Shaping a minibinder against ribosomal RNA methyltransferase H

The starting design is a helical minibinder of 63 residues that lays its first and third helices against ribosomal RNA large subunit methyltransferase H from Alphaproteobacteria. Every structure and binding outcome here is a computational prediction, and none comes from an assay.

Target sequence: MRATSSSTSSARKSGTSTTSRRCGPPSCRSRKRTSRPADLLRIAICSIGRFGRGPERTLFDVYAKRLPWPLDLHELEDRKGGSDAERNRRENALLRERAADAQAVIALDERGRELDSRAFAAALGGFADAGRRDIAILVGGADGLDDETRAMADLTVSFGRLTWPHLIVRAMLAEQLYRAHTILTGHPYHRD

Starting design: DRENDERLQNEAVRLLLQAIRAYEKGDAARVREALEQLKKVDAPNGELLVYFAEFILEEAKAQ

The predicted pose of the binder on its target:
């Protein structure tokens, strides 16, 4: 029995909790860092399909440029063809591979929790408070996320019951991330 | 029923995209026109699409 799956790569990301504390300045005591834990979040959106240059990308970019967190958009694409089931399996493997080193994983799935914006912001803040600052957010393709991909998520979120066009979903996500940041920092954009 | 909801949502999405295209051209007046048409579509969750178009209009005004 050779459960020798080289988990060595995952060992690297599990060591992050110790790094953040040793970077503190030597003689600065009460103002060791002037930023909140959430200011250190880094977001990777891992999504299936090319976004292109259409208006959906423009809407995404309008919100993304306002977001102070570093934001990477990964547009993953399966090019091998085959049945819809084979494509969906490979698309989900691409998502899991891209998110393998993330410290926390959020899945967008219609079966997830419908969170209001304060709850979503609180979840992000909670990850940051726990030192889990590299966040991957997974957005599936036409056939969605499979069970294995959902199982890796620390949080599964839904944008409601109706199916949205998949390119609009990315813009919705960017808006929700911006809104979450404004909630965590007290910016007046969010008013409930 | 579901077919009608999808039709209305598609129409509302089309109008939002129209507003964004007008924004890309720097045409705030056409952004506003598309927003006003979008408000008249009784689409499921149309309030979110209206919210996006209103934000785009504000961005167009700031240019």
């Amino acid at each position: 029995m050779r459960a020798t799956s080289s988990s060595t790569s995952s060992a690297r990301k599990s060591g992050t909790s110790t790094t953040s504390r040793r970077c503190g300045p030597p003689s600065c005591r009460s103002r060791k860092r002037t930023s909140r834990p959430a200011d250190l979040l880094r977001i990777a959106i891992c999504s299936i399909g090319r976004f292109g240059r259409g208006p959906e990308r423009t809407l995404f970019d309008v919100y993304a440029k306002r977001l102070p967190w570093p934001l990477d958009l990964h547009e993953l694409e399966d090019r091998k063809g085959g049945s819809d089931a084979e494509r969906n399996r490979r698309e989900n493997a691409l998502l899991r591979e891209r998110a393998a080193d993330a410290q926390a994983v959020i899945a967008l799935d219609e079966r997830g929790r419908e969170l209001d914006s304060r709850a979503f912001a609180a979840a992000l803040g909670g990850f940051a408070d726990a030192g889990r600052r590299d966040i991957a957010i997974l957005v599936g393709g036409a056939d969605g996320l499979d069970d294995e991909t959902r199982a890796m998520a620390d949080l599964t979120v839904s944008f409601g019951r109706l199916t949205w066009p998949h390119l609009i979903v990315r813009a919705m996500l960017a808006e929700q991330l911006y809104r979450a940041h404004t909630i965590l920092t007290g910016h007046p954009y969010h008013r409930d | 029923d579901r077919e009608n909801d999808e039709r209305l949502q598609n129409e509302a999405v089309r109008l939002l995209l129209q507003a964004i295209r007008a924004y890309e051209k720097g045409d705030a007046a056409r952004v506003r026109e598309a927003l006003e048409q979008l408000k008249k579509v009784d689409a499921p969750n149309g309030e979110l699409l209206v919210y996006f178009a209103e934000f785009i209009l504000e961005e167009a005004k700031a240019q």

On binder helix 1, L17, I20, Y23 and E24 cover a target helix between P55 and V62. On helix 3, F52, F55 and I56 meet the target's L59, V62 and Y63, while Y51 hydrogen bonds to its R179 and Y189, and E59 pairs with its K65 and R66. Binder Q9, N45, L48 and L49 gather around W164 in a target loop. Each step mutates the best design so far, called the parent, and is compared with it.

Problem: What does E59P do near the end of binder helix 3?

Solution: Predicted binding is weaker. The glutamate rests against target V62 and forms salt bridges with K65 and R66. Proline has no charge to offer and tends to disrupt helices, either of which could matter, but the variant has no reliable pose to inspect.

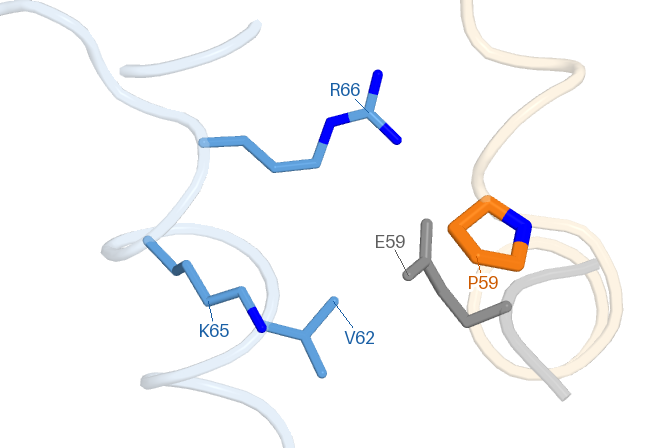
E59P beside target V62, K65 and R66, with the old side chain in gray, the new one in orange and target residues in blue. The close-ups each come from a single predicted structure, whose polar contacts are dashed; the description keeps to bonds found in a majority of the models.

Problem: How does F55W, a larger aromatic ring on helix 3, fare?

Solution: It is disfavored by the calculation. The parent's phenylalanine fits among target V62, Y63, R66 and Y189. Tryptophan may be too bulky for that space, although its placement is too uncertain to show a clash.

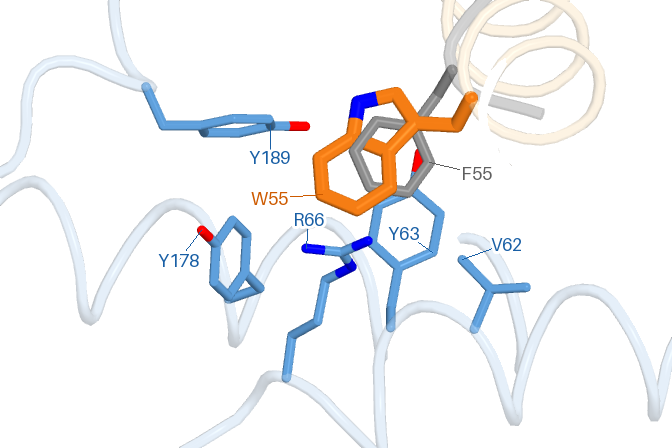
F55W among target V62, Y63, R66, Y178 and Y189.

Problem: What happens with E59Y, which exchanges an acid for an aromatic ring?

Solution: The modelled interaction gets weaker, and no dependable pose emerges. Tyrosine suits a helix better than proline does, yet neither can form salt bridges with target K65 and R66. The missing negative charge is a plausible cause of both losses.

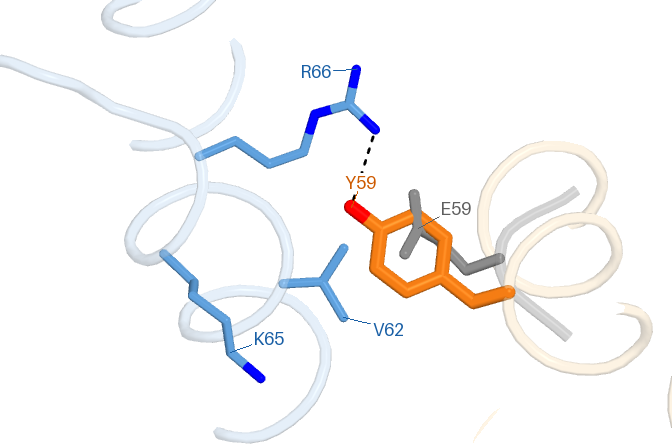
E59Y with target V62, K65 and R66.

Problem: Does I20L, a swap between isomers on helix 1, make a difference?

Solution: It is a predicted loss, so the starting design remains the parent. Isoleucine nestles against target P55, T58 and L59. Leucine branches farther from the backbone and may fit that surface less well, but the model cannot place this variant with confidence.

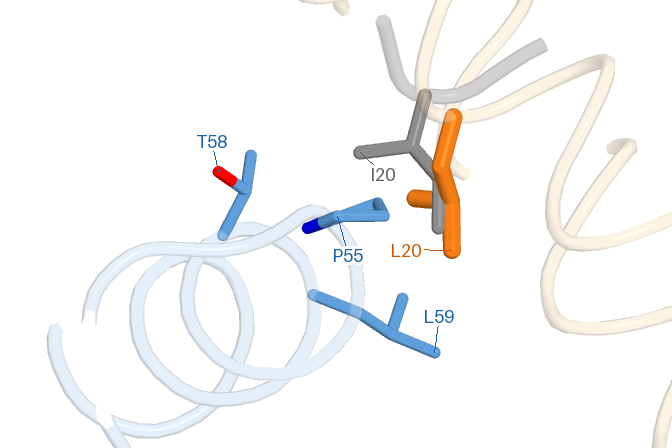
I20L against target P55, T58 and L59.

Problem: What comes of E6Q, which turns an acid into an amide early in helix 1?

Solution: The predicted gain is large, and this variant becomes the parent. Glutamate has no consistent target contact, whereas glutamine lies against target L162 and T163 and hydrogen bonds to the T163 backbone. Binder D5 and Q9 also reach L162, and Q9 bonds to the same backbone. Meanwhile, binder Y23 loses target V62, and binder L48 loses its packing with W164 and M172. Removing a charge that is costly to bury may let this end of the helix settle onto the loop.

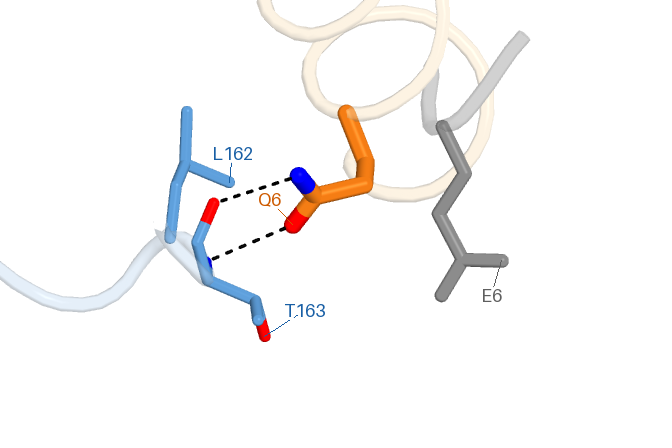
E6Q next to target L162 and T163.

Problem: How do I20V on helix 1 and Y51R on helix 3 perform together?

Solution: Predicted binding is stronger, and both are carried forward. Valine keeps the contacts with target P55, T58 and L59. In this parent, Y51 only grazes target Y63 and R179, while arginine leans on Y189, though it brings a like charge near R179. Elsewhere, binder R2 bonds to the target's R161 backbone, and binder L16 and Y23 reach L59 and V62, respectively. This step alone cannot divide the credit.

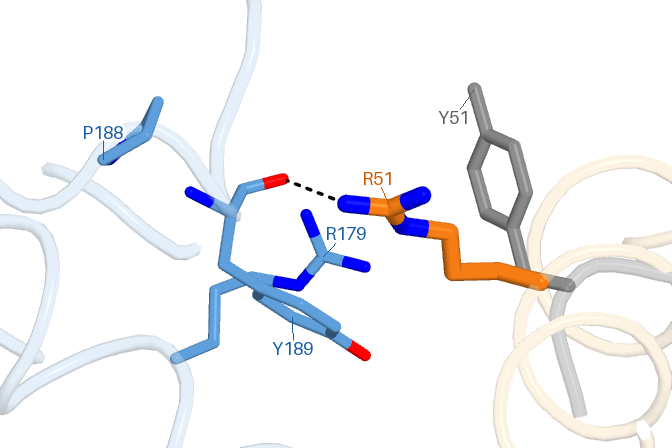
Y51R near target R179, P188 and Y189.

Problem: What is the effect of R2K at the start of helix 1?

Solution: It is predicted to be neutral, and the parent keeps R2. Arginine's hydrogen bond to the target R161 backbone gives way to lysine's contact with L162, and binder R51 picks up target R191. These changes may roughly cancel.

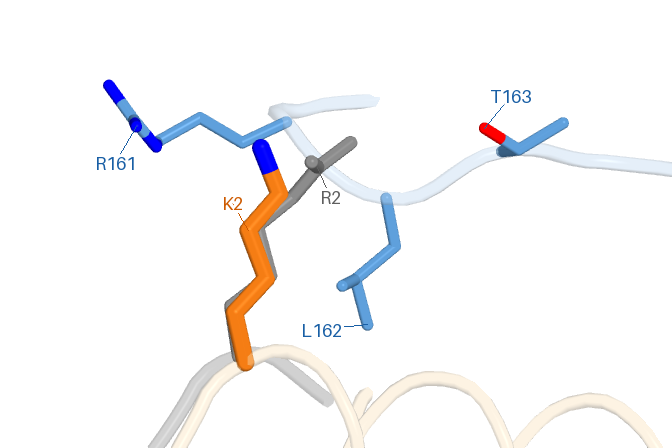
R2K alongside target R161, L162 and T163.

Problem: What follows from pairing D5E with E24K, at opposite ends of helix 1?

Solution: The pair is disfavored by the calculation and is dropped. Either acid at position 5 touches target L162. K24 stays against target T58 but replaces glutamate's hydrogen bond to it with one to the R53 backbone. That trade or the charge reversal may be costly, though D5E could also contribute.

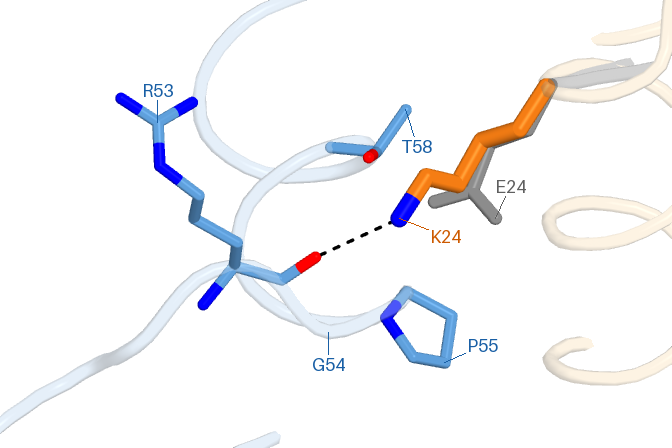
E24K with target R53, G54, P55 and T58.

Problem: Where do Y23Q on helix 1 and L48M on helix 3 take the design?

Solution: The modelled interaction gets much weaker, and neither is kept. Y23 covers target T58 and V62, while glutamine finds no lasting contact. L48 only brushes target M172, E175 and Q176, and methionine settles against W164 instead. Losing the aromatic cover is a reasonable suspect, but the two effects are not separated.

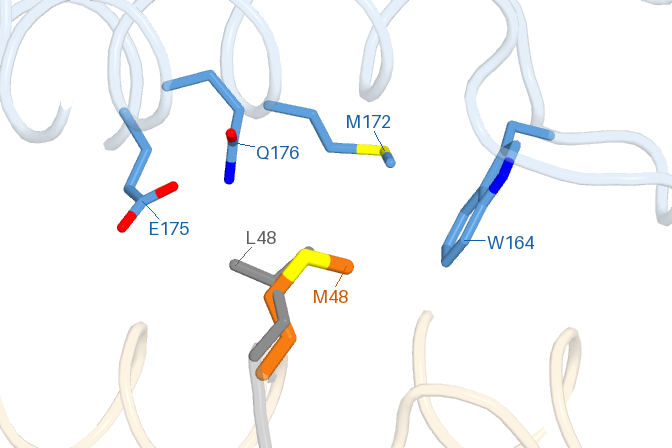
L48M amid target W164, M172, E175 and Q176.

Problem: How does helix 1 respond to D5Y with E24N?

Solution: The result is a large predicted loss, leaving the parent in place. Tyrosine still touches target L162, and asparagine preserves both the packing and the hydrogen bond with T58. Binder R2 does lose its bond to the target R161 backbone, but so did the neutral R2K. The contacts do not explain a drop this big.

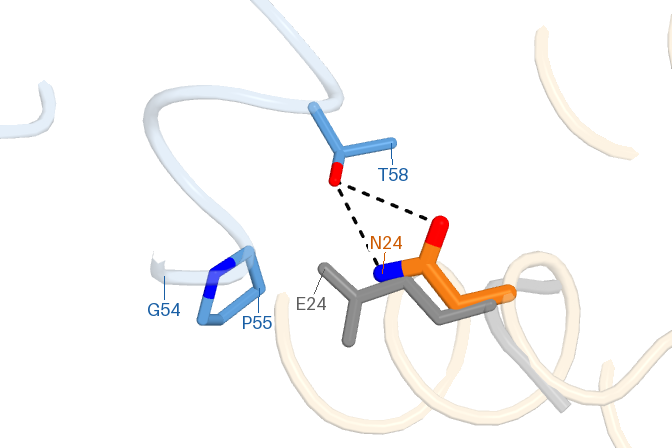
E24N beside target G54, P55 and T58.

Problem: What do Y23M on helix 1 and E59K on helix 3 do in combination?

Solution: They are predicted to be strongly deleterious and are set aside. Methionine barely reaches target T58, where tyrosine covers both T58 and V62. Lysine gives up the salt bridges and puts a positive charge near target R66. Binder V13 gains target P165, but binder F55 and I56 lose Y189 and V62, respectively. Both poorer packing and repulsion would fit the earlier steps at these positions.

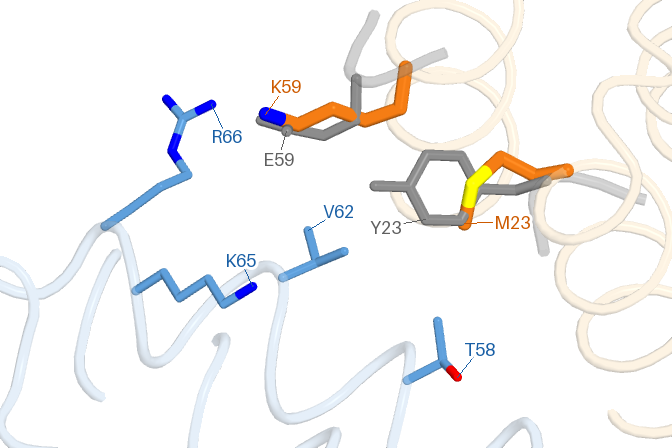
E59K and Y23M with target T58, V62, K65 and R66.

Problem: How does F52M, a flexible chain in place of a ring on helix 3, compare?

Solution: It is favored by the calculation and joins the parent. Phenylalanine contacts target L59, Y63, A171, M172 and E175, of which methionine keeps only Y63 and E175. However, binder L48 now meets target E175, and binder R51 is no longer close to the like charge of R179. A more pliable side chain may allow its neighbors to sit more comfortably.

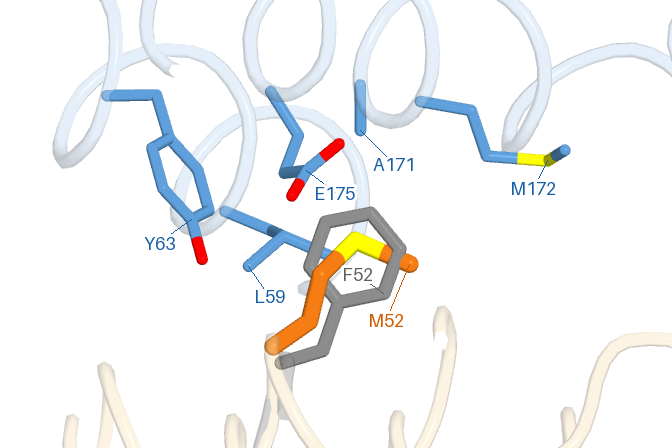
F52M among target L59, Y63, A171, M172 and E175.

Problem: What changes with Q6T, a shorter polar residue on helix 1?

Solution: Predicted binding is about the same, so Q6 stays. Threonine only skims target L162 and T163 and lacks glutamine's bond to the T163 backbone. That bond therefore looks dispensable, which suggests that E6Q helped mainly by removing the acid.

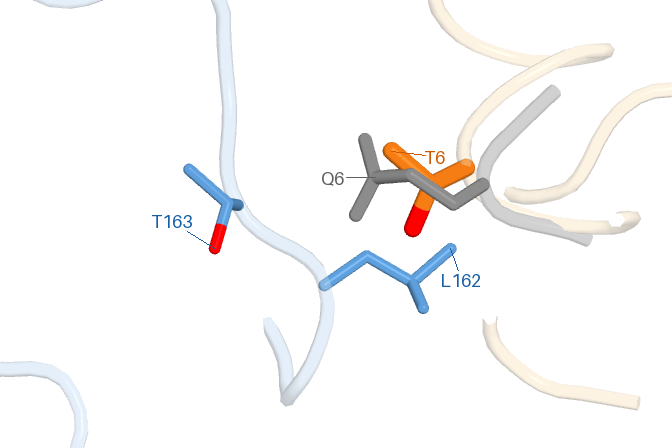
Q6T next to target L162 and T163.

Problem: What about Q6H on helix 1 together with I56V on helix 3?

Solution: The pair is predicted to be neutral and is not adopted. Histidine reproduces glutamine's contacts with target L162 and T163, including the backbone bond. Valine makes only glancing contact with target L59, where isoleucine presses on L59 and V62. A smaller hydrophobic residue seems tolerable there, at least in this pairing.

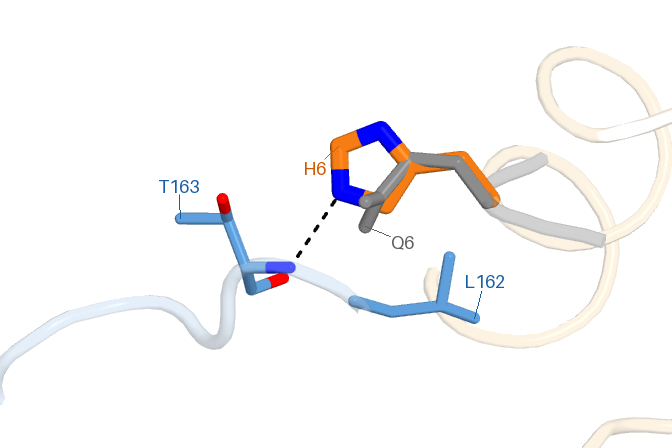
Q6H against target L162 and T163.

Problem: What happens when V20I restores the original residue on helix 1?

Solution: The modelled interaction hardly changes, and V20 remains. Both residues touch target P55, T58 and L59, although binder L16 loses L59 in the variant. Both also branch at the beta carbon, unlike the disfavored leucine. The tie points to Y51R as the likelier source of the earlier joint gain, with the caveat that the parent has since changed.

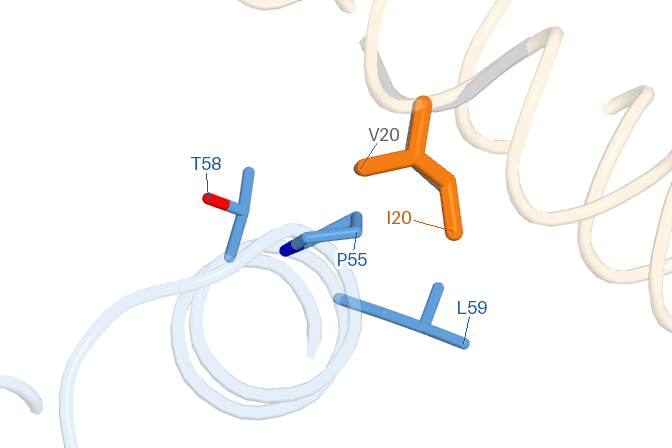
V20I with target P55, T58 and L59.

Problem: Does N45K, in the binder loop before helix 3, shift the prediction?

Solution: The calculation has no clear preference, and the parent stands. Lysine keeps asparagine's contact with target W164 and adds a salt bridge to E114. The cost of pulling those charges away from water may offset their attraction.

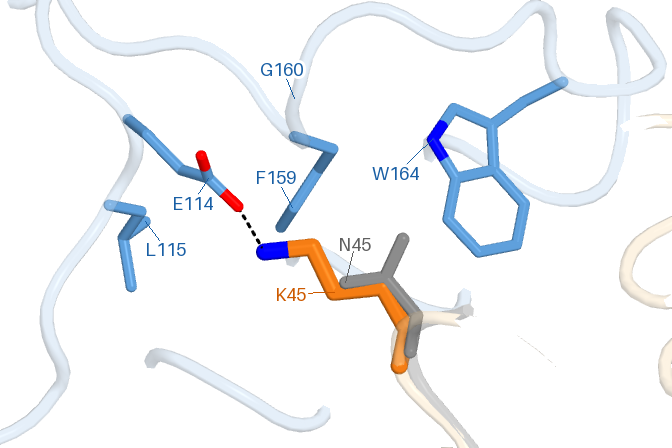
N45K near target E114, L115, F159, G160 and W164.

Problem: What do D1G and N4R do at the binder's amino terminus?

Solution: Predicted binding is essentially unchanged, and neither is retained. Position 1 precedes helix 1 and position 4 lies within it. Neither makes a stable target contact before or after, which probably explains why the shift in charge matters so little.

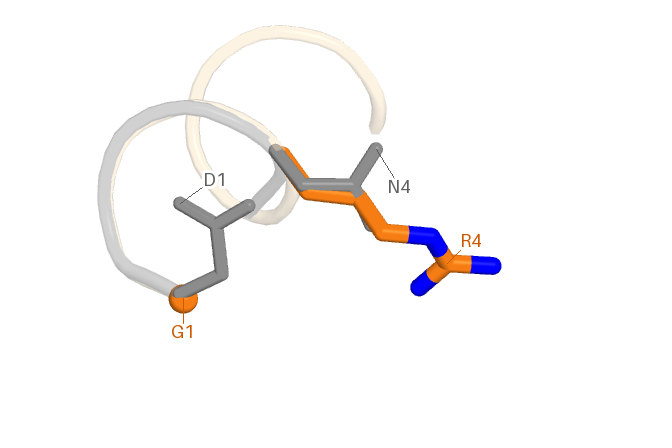
D1G and N4R on the binder, with no target residue close enough to be drawn.

Problem: How does I56K, which adds a charge to helix 3, turn out?

Solution: Predicted binding is far weaker, and the mutation is dropped. Isoleucine lies against target L59 and V62. Lysine keeps V62 but leaves L59 and runs alongside the positive R66. Binder M52 gains contacts with target Y63 and M172, but binder Y23 and L48 lose packing, and R51 loses a hydrogen bond to the target Y189 backbone while nearing R179 again. A positive charge on this hydrophobic patch beside R66 probably unsettles the wider interface.

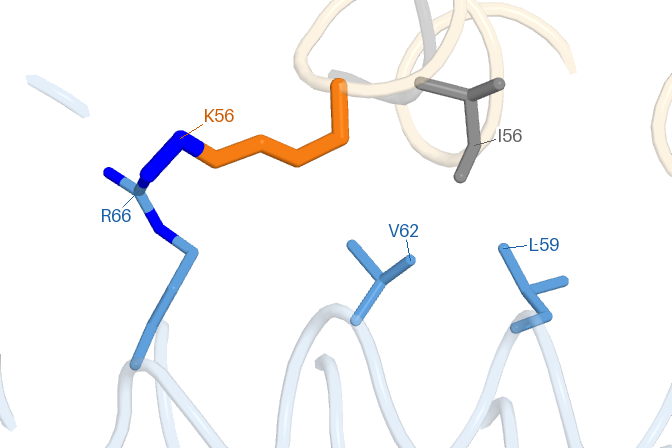
I56K beside target L59, V62 and R66.

The best design overall carries E6Q, I20V, Y51R and F52M. Its predicted binding is far stronger than that of the start, and its interface is modelled with confidence.

Final design: DRENDQRLQNEAVRLLLQAVRAYEKGDAARVREALEQLKKVDAPNGELLVRMAEFILEEAKAQ

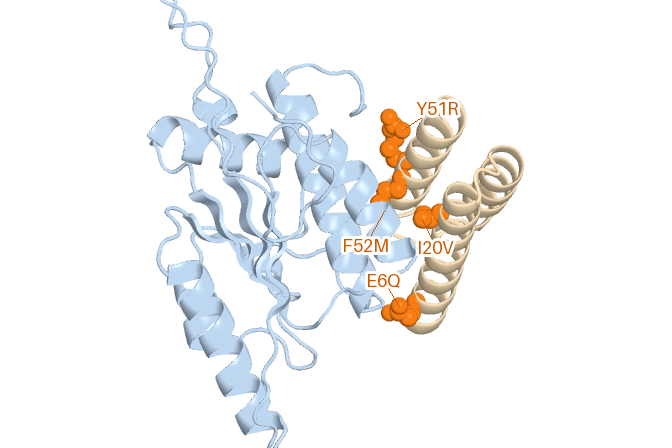
The whole final complex, with the target in pale blue, the binder in pale orange and the side chains that differ from the start as orange spheres.

The predictions favor a binder that covers the target helix from P55 to Y63 with well-fitted hydrophobic side chains. That means valine or isoleucine rather than leucine at binder position 20, methionine over phenylalanine at 52, phenylalanine over tryptophan at 55, and a nonpolar residue at 56. Y23 and E24 look worth keeping, although they were only changed alongside other mutations. Arginine at 51, against target Y189, is probably helpful.

At the target loop from R161 to W164, the calculation prefers an uncharged polar residue at binder position 6, with glutamine, threonine and histidine all appearing acceptable, while binder Q9, V13, N45 and L49 surround W164. Near target R66, it favors glutamate at binder position 59. The main things to avoid are glutamate at 6, loss of the acid at 59, and positive charge facing R66.